Target, a DUF2007 domain-containing protein from Nitriliruptor sp. (possibly one domain of it): MLEQPEREQQRVVVIASDQAQADLLVAALQASGIPAAATITTVRLGHEWVQGHAVSVTATDEGLALALLRDLGAPPPPSTDDDPTRR

Starting binder, a nanobody: EVQLQESGGGLVQAGGSLRLSCAASGSTLSIYDSGWYRQAPGKQREVVAVIATDGDIGYVDSVKGRFTISRDNAKNTVYLQMNSLKPEDTAVYYCNVSRIGKGYTIEWGKGTLVTVSS

Computed backbone of the complex, before any changes:
């Protein structure tokens, strides 16, 4: 059975360095009609693990969210994807 | 999609031990970075321990030497062995997994409560 996109997959669209920055980005996405939430994550930087604040949206909204965040100057999240193509 | 279920929480006296389990279904843990996080009442959720797909492990300083994260791929389960527990360790403990592939994804378990009485 094919699953509904909004129920299944949260996609990280930016990692903020602190909770206040994450909250501002969530608010900006929500103001543009994109439901978003922030959660803690941990990323490797060289030889250490560093706490970050991941802002996520549904997979359906990922492209729009990334475009908005790029216009706001936010760096993209870590990814091994070589393009945005989706199958 | 991967689904996570924590277990092993409960009430324990200070100085005691608990082992938390995070059983995964729907995918194999071997392709994920896994972690344990905790949230005490009125506080932000914080990292406790992480284990990468390649086995690299990190701990927050407050649990080093007392807590051990491990992964059993045959049982598709991540563990947190918690020794020398302190009242300050009281929190809801959550496991998560994350993967960088066609985008960055994070999945959380439901959490298990650990209460350490003095």
């Amino acid at each position: 059975m094919l699953e509904q996109p909004e129920r299944e997959q949260q996609r990280v669209v930016v990692i903020a360095s602190d909770q206040a920055q994450a909250d501002l980005l969530v608010a900006a996405l929500q103001a543009s009609g994109i439901p978003a939430a922030a959660t803690i994550t941990t990323v490797r930087l060289g030889h250490e693990w560093v706490q970050g604040h991941a802002v996520s949206v549904t997979a359906t909204d990922e492209g729009l969210a990334l475009a908005l965040l790029r216009d706001l100057g936010a760096p993209p999240p870590p990814s091994t994807d070589d393009d945005p193509t989706r199958r | 999609e991967v689904q996570l279920q924590e277990s092993g929480g409960g009430l324990v006296q200070a100085g005691g031990s608990l082992r938390l389990s995070c059983a995964a279904s729907g995918s194999t843990l071997s392709i994920y970075d896994s972690g344990w996080y905790r949230q005490a009442p009125g506080k932000q959720r914080e990292v406790v321990a992480v284990i990468a797909t390649d086995g690299d492990i990190g701990y927050v300083d407050s649990v080093k030497g007392r807590f051990t994260i491990s992964r059993d791929n045959a049982k598709n389960t991540v563990y947190l062995q918690m020794n020398s527990l302190k009242p300050e360790d009281t929190a809801v403990y959550y496991c998560n997994v994350s993967r960088i592939g066609k985008g960055y994804t994070i999945e959380w378990g439901k959490g298990t409560l650990v209460t350490v009485s003095s």

The site centres on the target's strand from T39 to R44. The binder's framework lies against it, while CDR2, the second binding loop, meets target R44 and W49. CDR3 reaches target V12, I15 and the loop from P78 to D81. Numbering is sequential along each chain, not by an antibody scheme.

All structures and binding effects here are computed, not measured. Each mutant alters the template, the best binder so far, and is compared with it.

## Mutant 1

Problem: I57 in CDR2 grazes target W49, and I106 in CDR3 packs against target V12. What do I57V and I106P do?

Solution: Predicted binding is about unchanged, so the template stays. The pose shifts and P106 settles on target T39, apparently trading one contact for another.

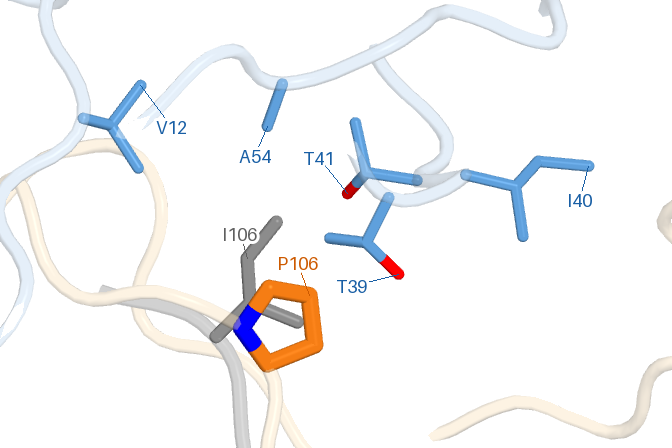
I106P near target V12 and T39, with the old side chain gray, the new one orange and target residues blue. The close-ups each come from a single predicted structure, whose polar contacts are dashed; the text goes by what most predictions agree on, which may be fewer bonds.

## Mutant 2

Problem: I57 brushes target W49, and K102 in CDR3 hydrogen-bonds through its backbone to target R11. How do I57T and K102R fare?

Solution: The modelled interface holds level, and neither is kept. R102 finds no lasting partner, suggesting that the bond to R11 is dispensable.

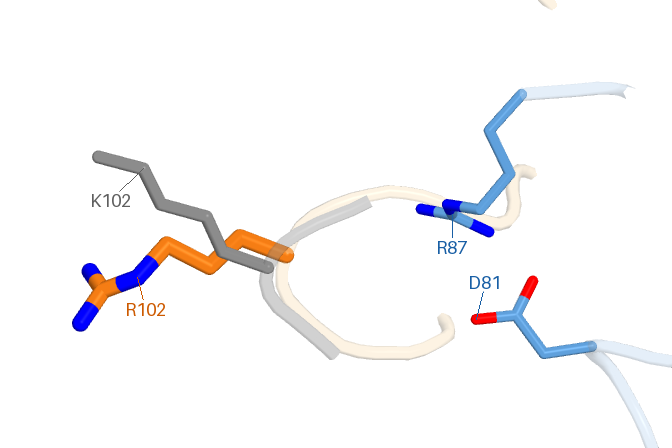
K102R with target D81 and R87.

## Mutant 3

Problem: I57 skims target W49, while I100 in CDR3 rests on target P78 and S79. What follows from I57Y with I100N?

Solution: Binding is predicted to stay much the same, as does the template. N100 hydrogen-bonds to the backbone of target S79, perhaps offsetting the bonds that binder G101 loses to target T80.

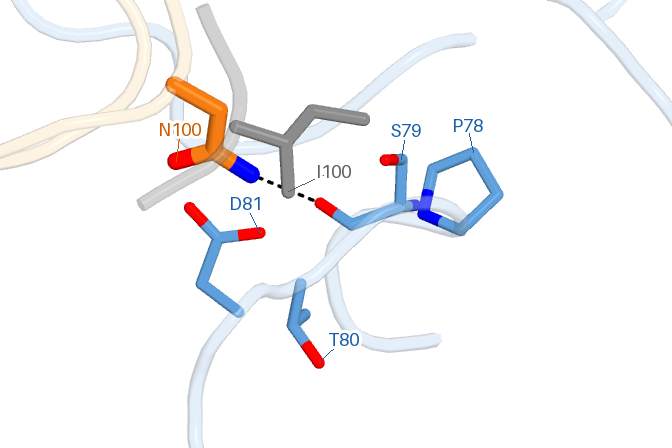
I100N beside target P78 to D81.

## Mutant 4

Problem: In CDR3, Y104 pairs backbones with target V12, packs on V12 and I15, and hydrogen-bonds to T41. E107 grazes target Q9. What about Y104E with E107Y?

Solution: The modelled interface is no better or worse, and the template stands. In a shifted pose, E104 hardly reaches the target, but Y107 hydrogen-bonds to Q9, which may compensate.

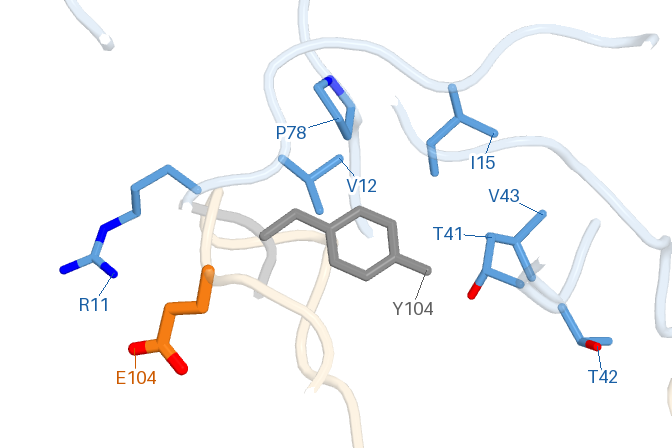
Y104E with target V12, I15 and T41.

## Mutant 5

Problem: G58 in CDR2 makes only glancing contact with target W49. What does G58Y do?

Solution: It is predicted to improve binding and joins the template. Y58 packs on target T42 and W49 and hydrogen-bonds to Q51. The ring probably covers surface that glycine, with no side chain, leaves bare.

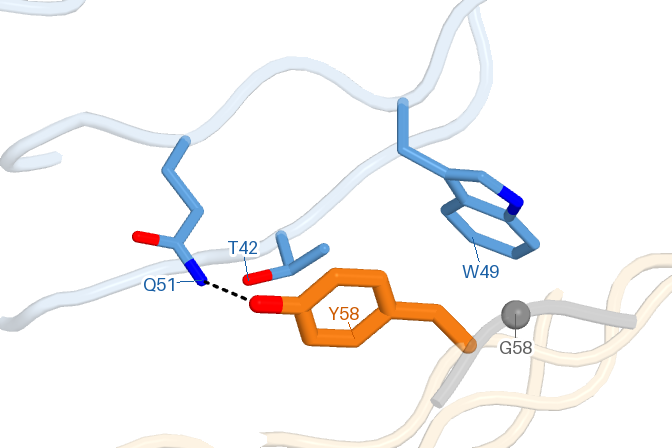
G58Y with target T42, W49 and Q51.

## Mutant 6

Problem: Y58 contacts target T42, W49 and Q51; G101 bonds to target T80, which K102 skims; Y104 sits on target V12, I15, V43 and P78. What do Y58G, G101P, K102Y and Y104W do together?

Solution: The modelled interface deteriorates, and the template stays. No reliable pose emerges. Undoing the gain at 58 probably contributes, though no change is isolated here.

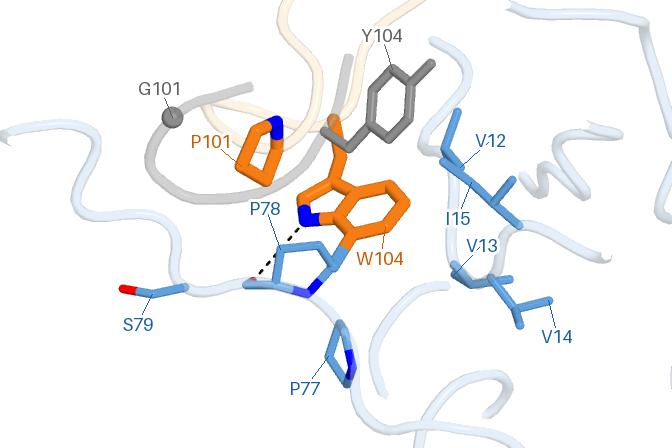
Y104W and G101P near target V12, I15 and P78.

## Mutant 7

Problem: I100 packs against target L45, P78 and S79. How does I100E fare?

Solution: Predicted binding hardly moves, so I100 remains. E100 holds no steady contact, but the pose shifts and framework Y37 and W108 regain hydrogen bonds to target T42 and T39, possibly balancing the loss.

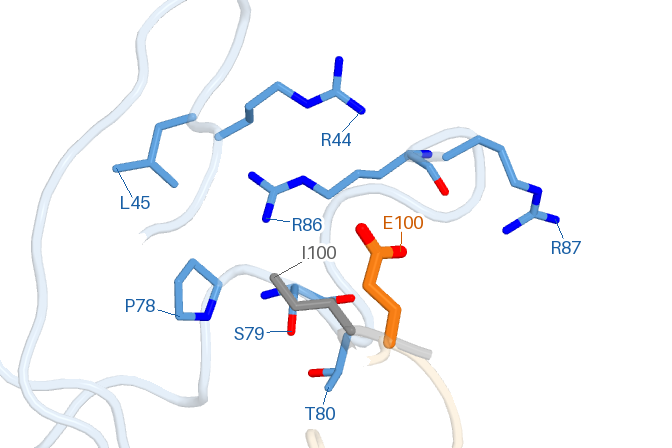
I100E near target L45, P78 and S79.

## Mutant 8

Problem: D54 in CDR2 forms a salt bridge with target R44. Y104 lies on target V12, I15, V43 and P78 and bonds to T41. What comes of D54E with Y104H?

Solution: The pair is predicted to boost binding, and both enter the template. E54 keeps the bridge and also packs on target R86, while H104 only skims the target. Binder D33 and R99 gain salt bridges to target R86 and D81. Better charge pairing may explain the result, but neither change is tested alone.

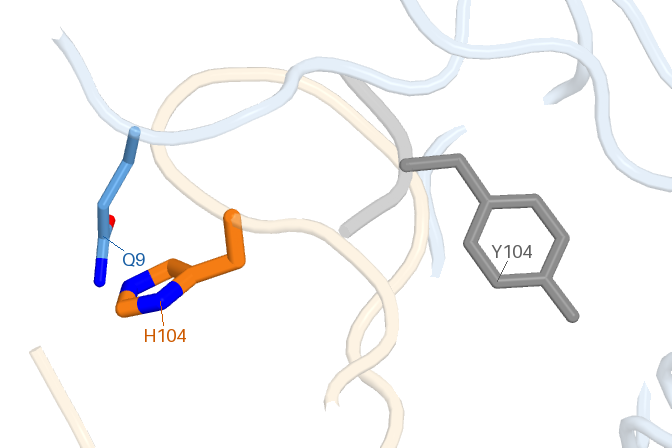
Y104H near target Q9, with the old binder laid onto the new pose.

## Mutant 9

Problem: T53 in CDR2 just reaches target R86. What does T53F do?

Solution: The modelled interface rates about the same, and T53 stays. F53 packs on target R86 and R87, and binder E107 gains a salt bridge to target R7. Why these bring no benefit is unclear.

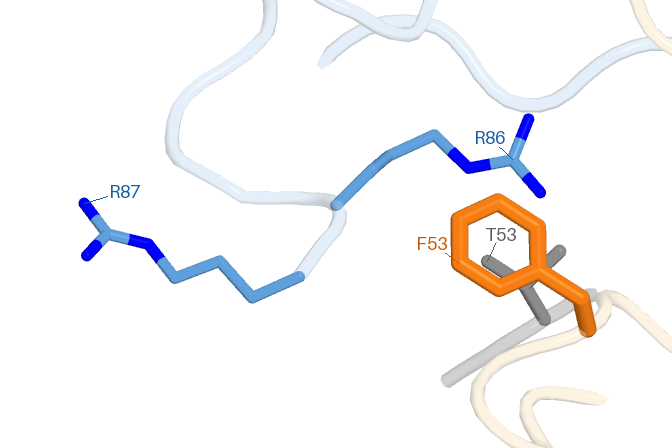
T53F with target R86 and R87.

## Mutant 10

Problem: T105 in CDR3 packs against target Q10. What happens with T105I?

Solution: This change is predicted to impair binding severely and is dropped. The pose becomes uncertain. Isoleucine replaces a hydroxyl with hydrocarbon, which may suit this polar stretch of the target poorly.

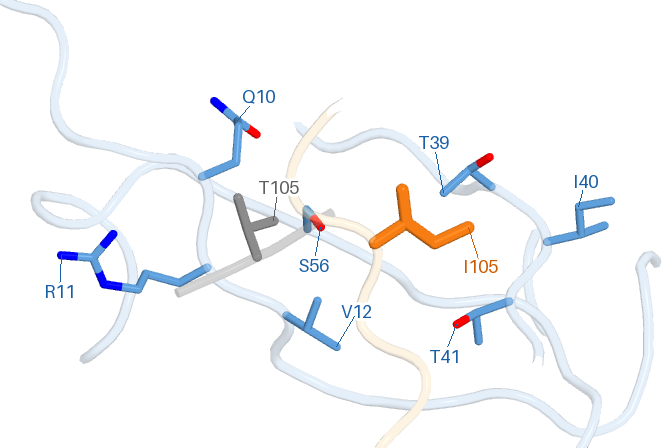
T105I laid onto the template's pose, near target Q10, R11 and V12.

## Mutant 11

Problem: I100 now packs on target V12 and P77 and bonds through its backbone to T80. What is the effect of I100G?

Solution: The modelled interface deteriorates, so I100 stays. G100 has no stable contact, and binder E54 and Y58 lose some packing. Since glutamate is tolerated here without steady contacts, glycine's flexibility may be the trouble.

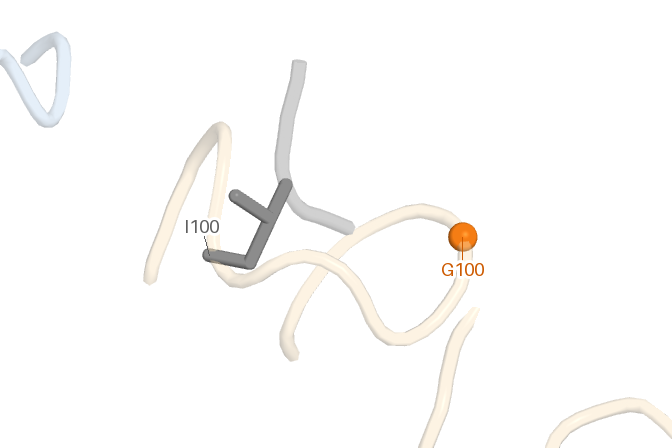
I100G, with the old binder laid onto the new pose and no target residue near enough to draw.

## Mutant 12

Problem: E54 bridges to target R44 and packs on R86, while K102 brushes target S79 and D81. How do E54D and K102Y fare?

Solution: They are predicted to diminish binding, and neither is kept. The pose shifts, with D54 retaining only R44 and Y102 contacting target D83 and R86. Binder D33 and R99 lose the salt bridges that arrived with E54, hinting that the longer acid supports them.

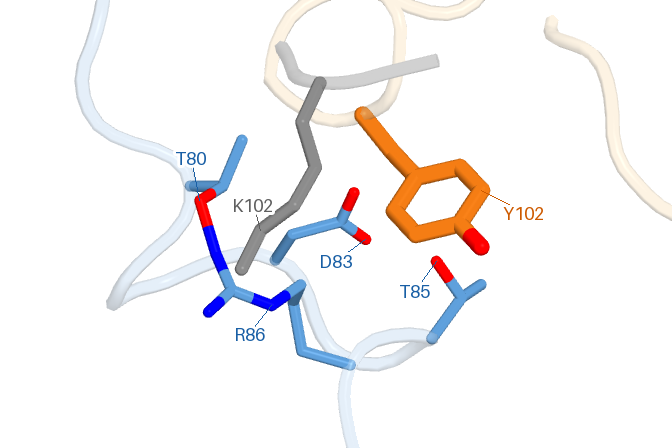
K102Y near target D83 and R86, with the old binder laid onto the new pose.

## Mutant 13

Problem: I57 grazes target W49, and Y58 packs on target T42 and W49 and bonds to Q51. What do I57L and Y58V do?

Solution: The modelled interface deteriorates sharply, with no trustworthy pose, and the template stands. Position 57 has accepted varied residues, so the likelier cause is valine's lack of tyrosine's ring and hydroxyl.

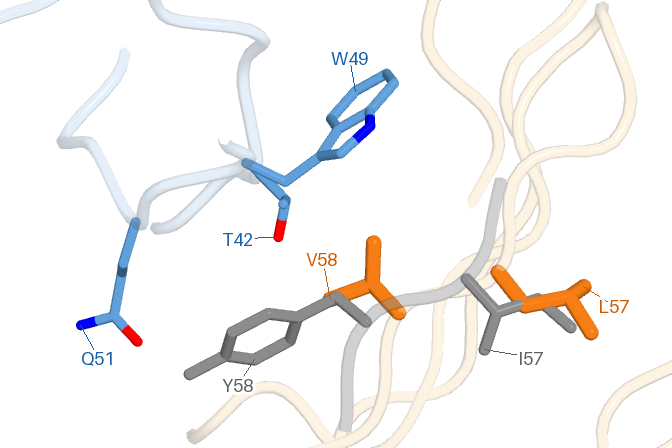
Y58V and I57L with target T42, W49 and Q51.

## Mutant 14

Problem: In CDR3, S98 lightly touches target T41, and H104 skims target Q9 to V12. What results from S98Q with H104Y?

Solution: The modelled interface improves, making this the template. In a shifted pose, Q98 packs on target T41 and V43 and hydrogen-bonds to the backbone of T42. Y104 again pairs backbones with target V12 and covers V12, I15 and P78. Both larger side chains plausibly help by reaching more surface.

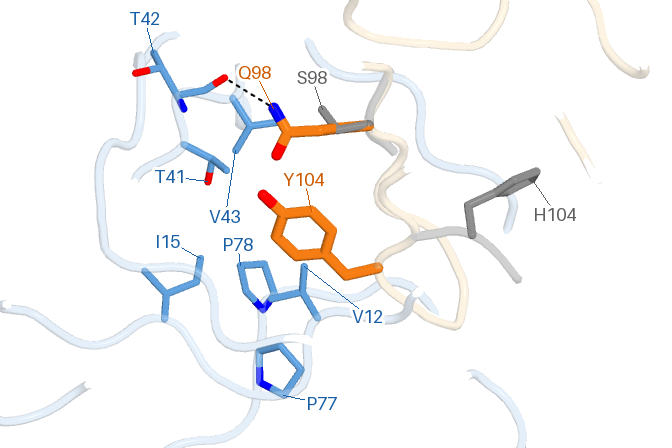
H104Y and S98Q near target V12, I15, T41 and V43, with the old binder laid onto the new pose.

## Mutant 15

Problem: G101 pairs backbones with target T80, and T105 packs on target Q9 and R11. What about G101H with T105N?

Solution: Together they are predicted to impair binding, leaving the template in place. H101 merely brushes T80, and N105 only grazes target Q9 and Q10. Losing either hold on the target could be responsible.

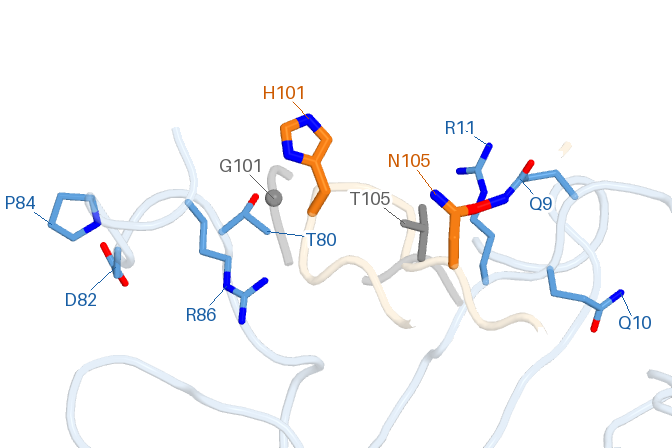
T105N and G101H near target Q9, R11 and T80.

## Mutant 16

Problem: D33 in CDR1 contacts target V43 and R44, and I57 skims target W49. Q98 holds target T41 to V43, and I100 rests on target V43, P78 and S79. What do D33Y, I57V, Q98N and I100V do?

Solution: Binding is predicted to diminish greatly, and all four are discarded. No dependable pose is found. Losing the acid at 33 or shortening the amide at 98 might disturb the grip on the target's strand.

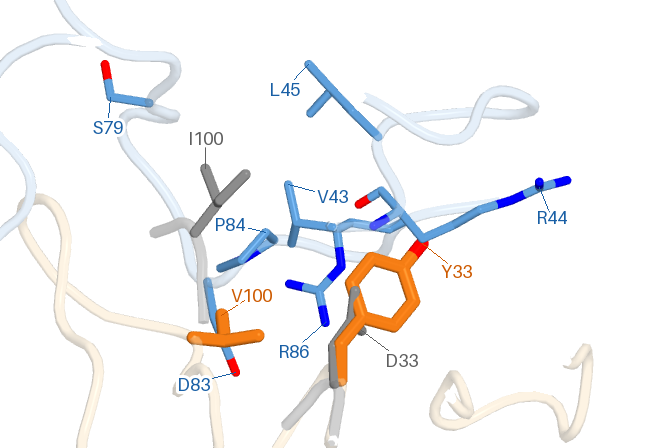
I100V and D33Y laid onto the template's pose, near target V43, R44 and R86.

## Mutant 17

Problem: D56 in CDR2 bridges to target R44, and I100 packs on target V43, P78 and S79. K102 skims that loop, and Y104 covers target V12, I15 and P78. How do D56N, I100P, K102L and Y104S fare?

Solution: The modelled interface deteriorates badly, and the template stays. The pose is unresolved. A charge and a ring vanish while proline constrains CDR3, and any of these could matter.

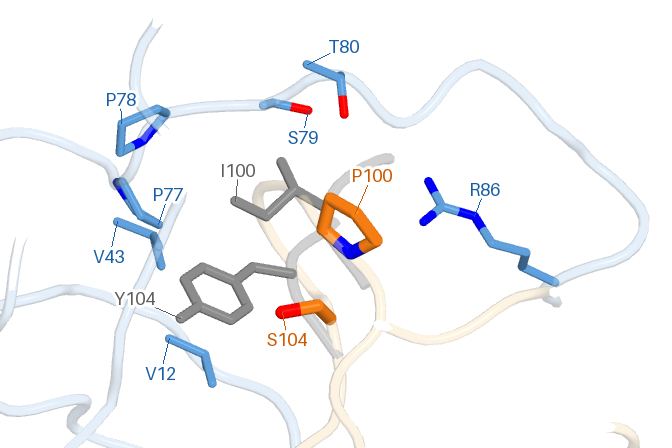
Y104S and I100P near target V12, V43 and P78.

## Mutant 18

Problem: Y104 pairs backbones with target V12 and packs on V12, I15 and P78. T105 lies against target Q9 and R11. What follows from Y104I and T105V?

Solution: These are predicted to impair binding heavily and are not kept. I104 loses I15 and V105 retains its partners, which hardly explains so large a drop. Like T105I, however, T105V puts pure hydrocarbon beside polar target residues.

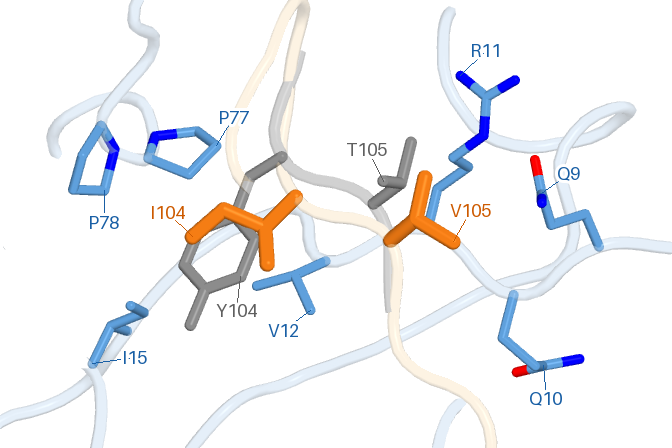
Y104I and T105V near target Q9, R11, V12 and I15.

## Mutant 19

Problem: I100 packs on target V43, P78 and S79; G101 pairs backbones with target T80, which K102 brushes; T105 rests on target Q9 and R11. What do I100T, G101S, K102H and T105Q do?

Solution: The set is predicted to boost binding and becomes the template. T100 packs on target L45 and T80 and bonds to T80 through both backbone and side chain. The backbones of S101 and H102 bond to target T80 and D81, and Q105 keeps the packing on Q9 and R11. The denser hydrogen bonding probably helps, though no single change can take the credit.

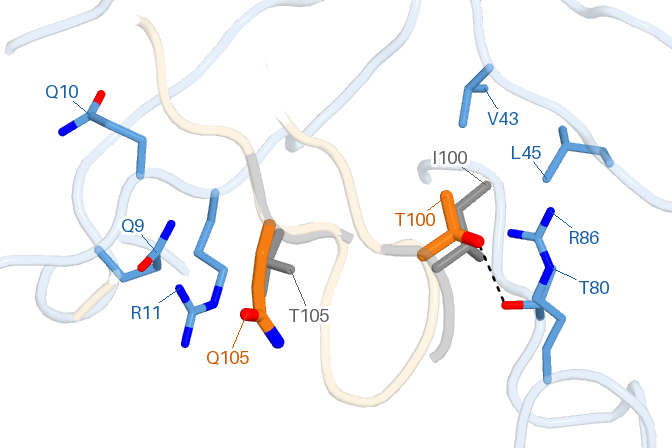
I100T and T105Q near target Q9, R11, L45 and T80.

## What this target wants

Mutant 19 is the best design overall: EVQLQESGGGLVQAGGSLRLSCAASGSTLSIYDSGWYRQAPGKQREVVAVIATEGDIYYVDSVKGRFTISRDNAKNTVYLQMNSLKPEDTAVYYCNVQRTSHGYQIEWGKGTLVTVSS

It carries D54E, G58Y, S98Q, I100T, G101S, K102H and T105Q. Its predicted binding is far better than the starting binder's, and its interface is modelled with confidence.

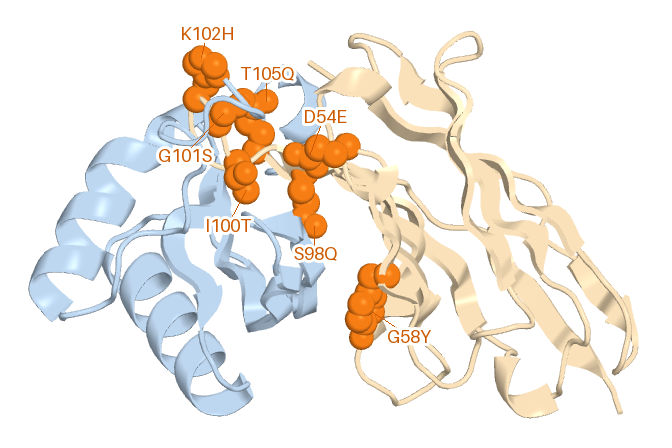
The final complex, target pale blue and binder pale orange, with side chains that differ from the start as orange spheres.

The predictions favor tyrosine at binder position 58, lying over target T42 and W49; this is the only gain traced to a single change. Nearby they favor acids facing the target's arginines, with D33 and E54 pairing with R86, and D56 with R44.

In CDR3, they favor glutamine at 98 against target T41 to V43, and polar residues at 100 to 102 that hydrogen-bond to target T80 and D81. Tyrosine at 104 suits the hydrophobic patch of target V12, I15 and P78, although some designs manage without it. Position 105 appears to want a polar side chain that still packs on target Q9 and R11, as threonine and glutamine do.

The predictions argue against a small residue at 58, glycine at 100, and isoleucine or probably valine at 105. Changes at 57 and added bulk at 53 show no modelled benefit.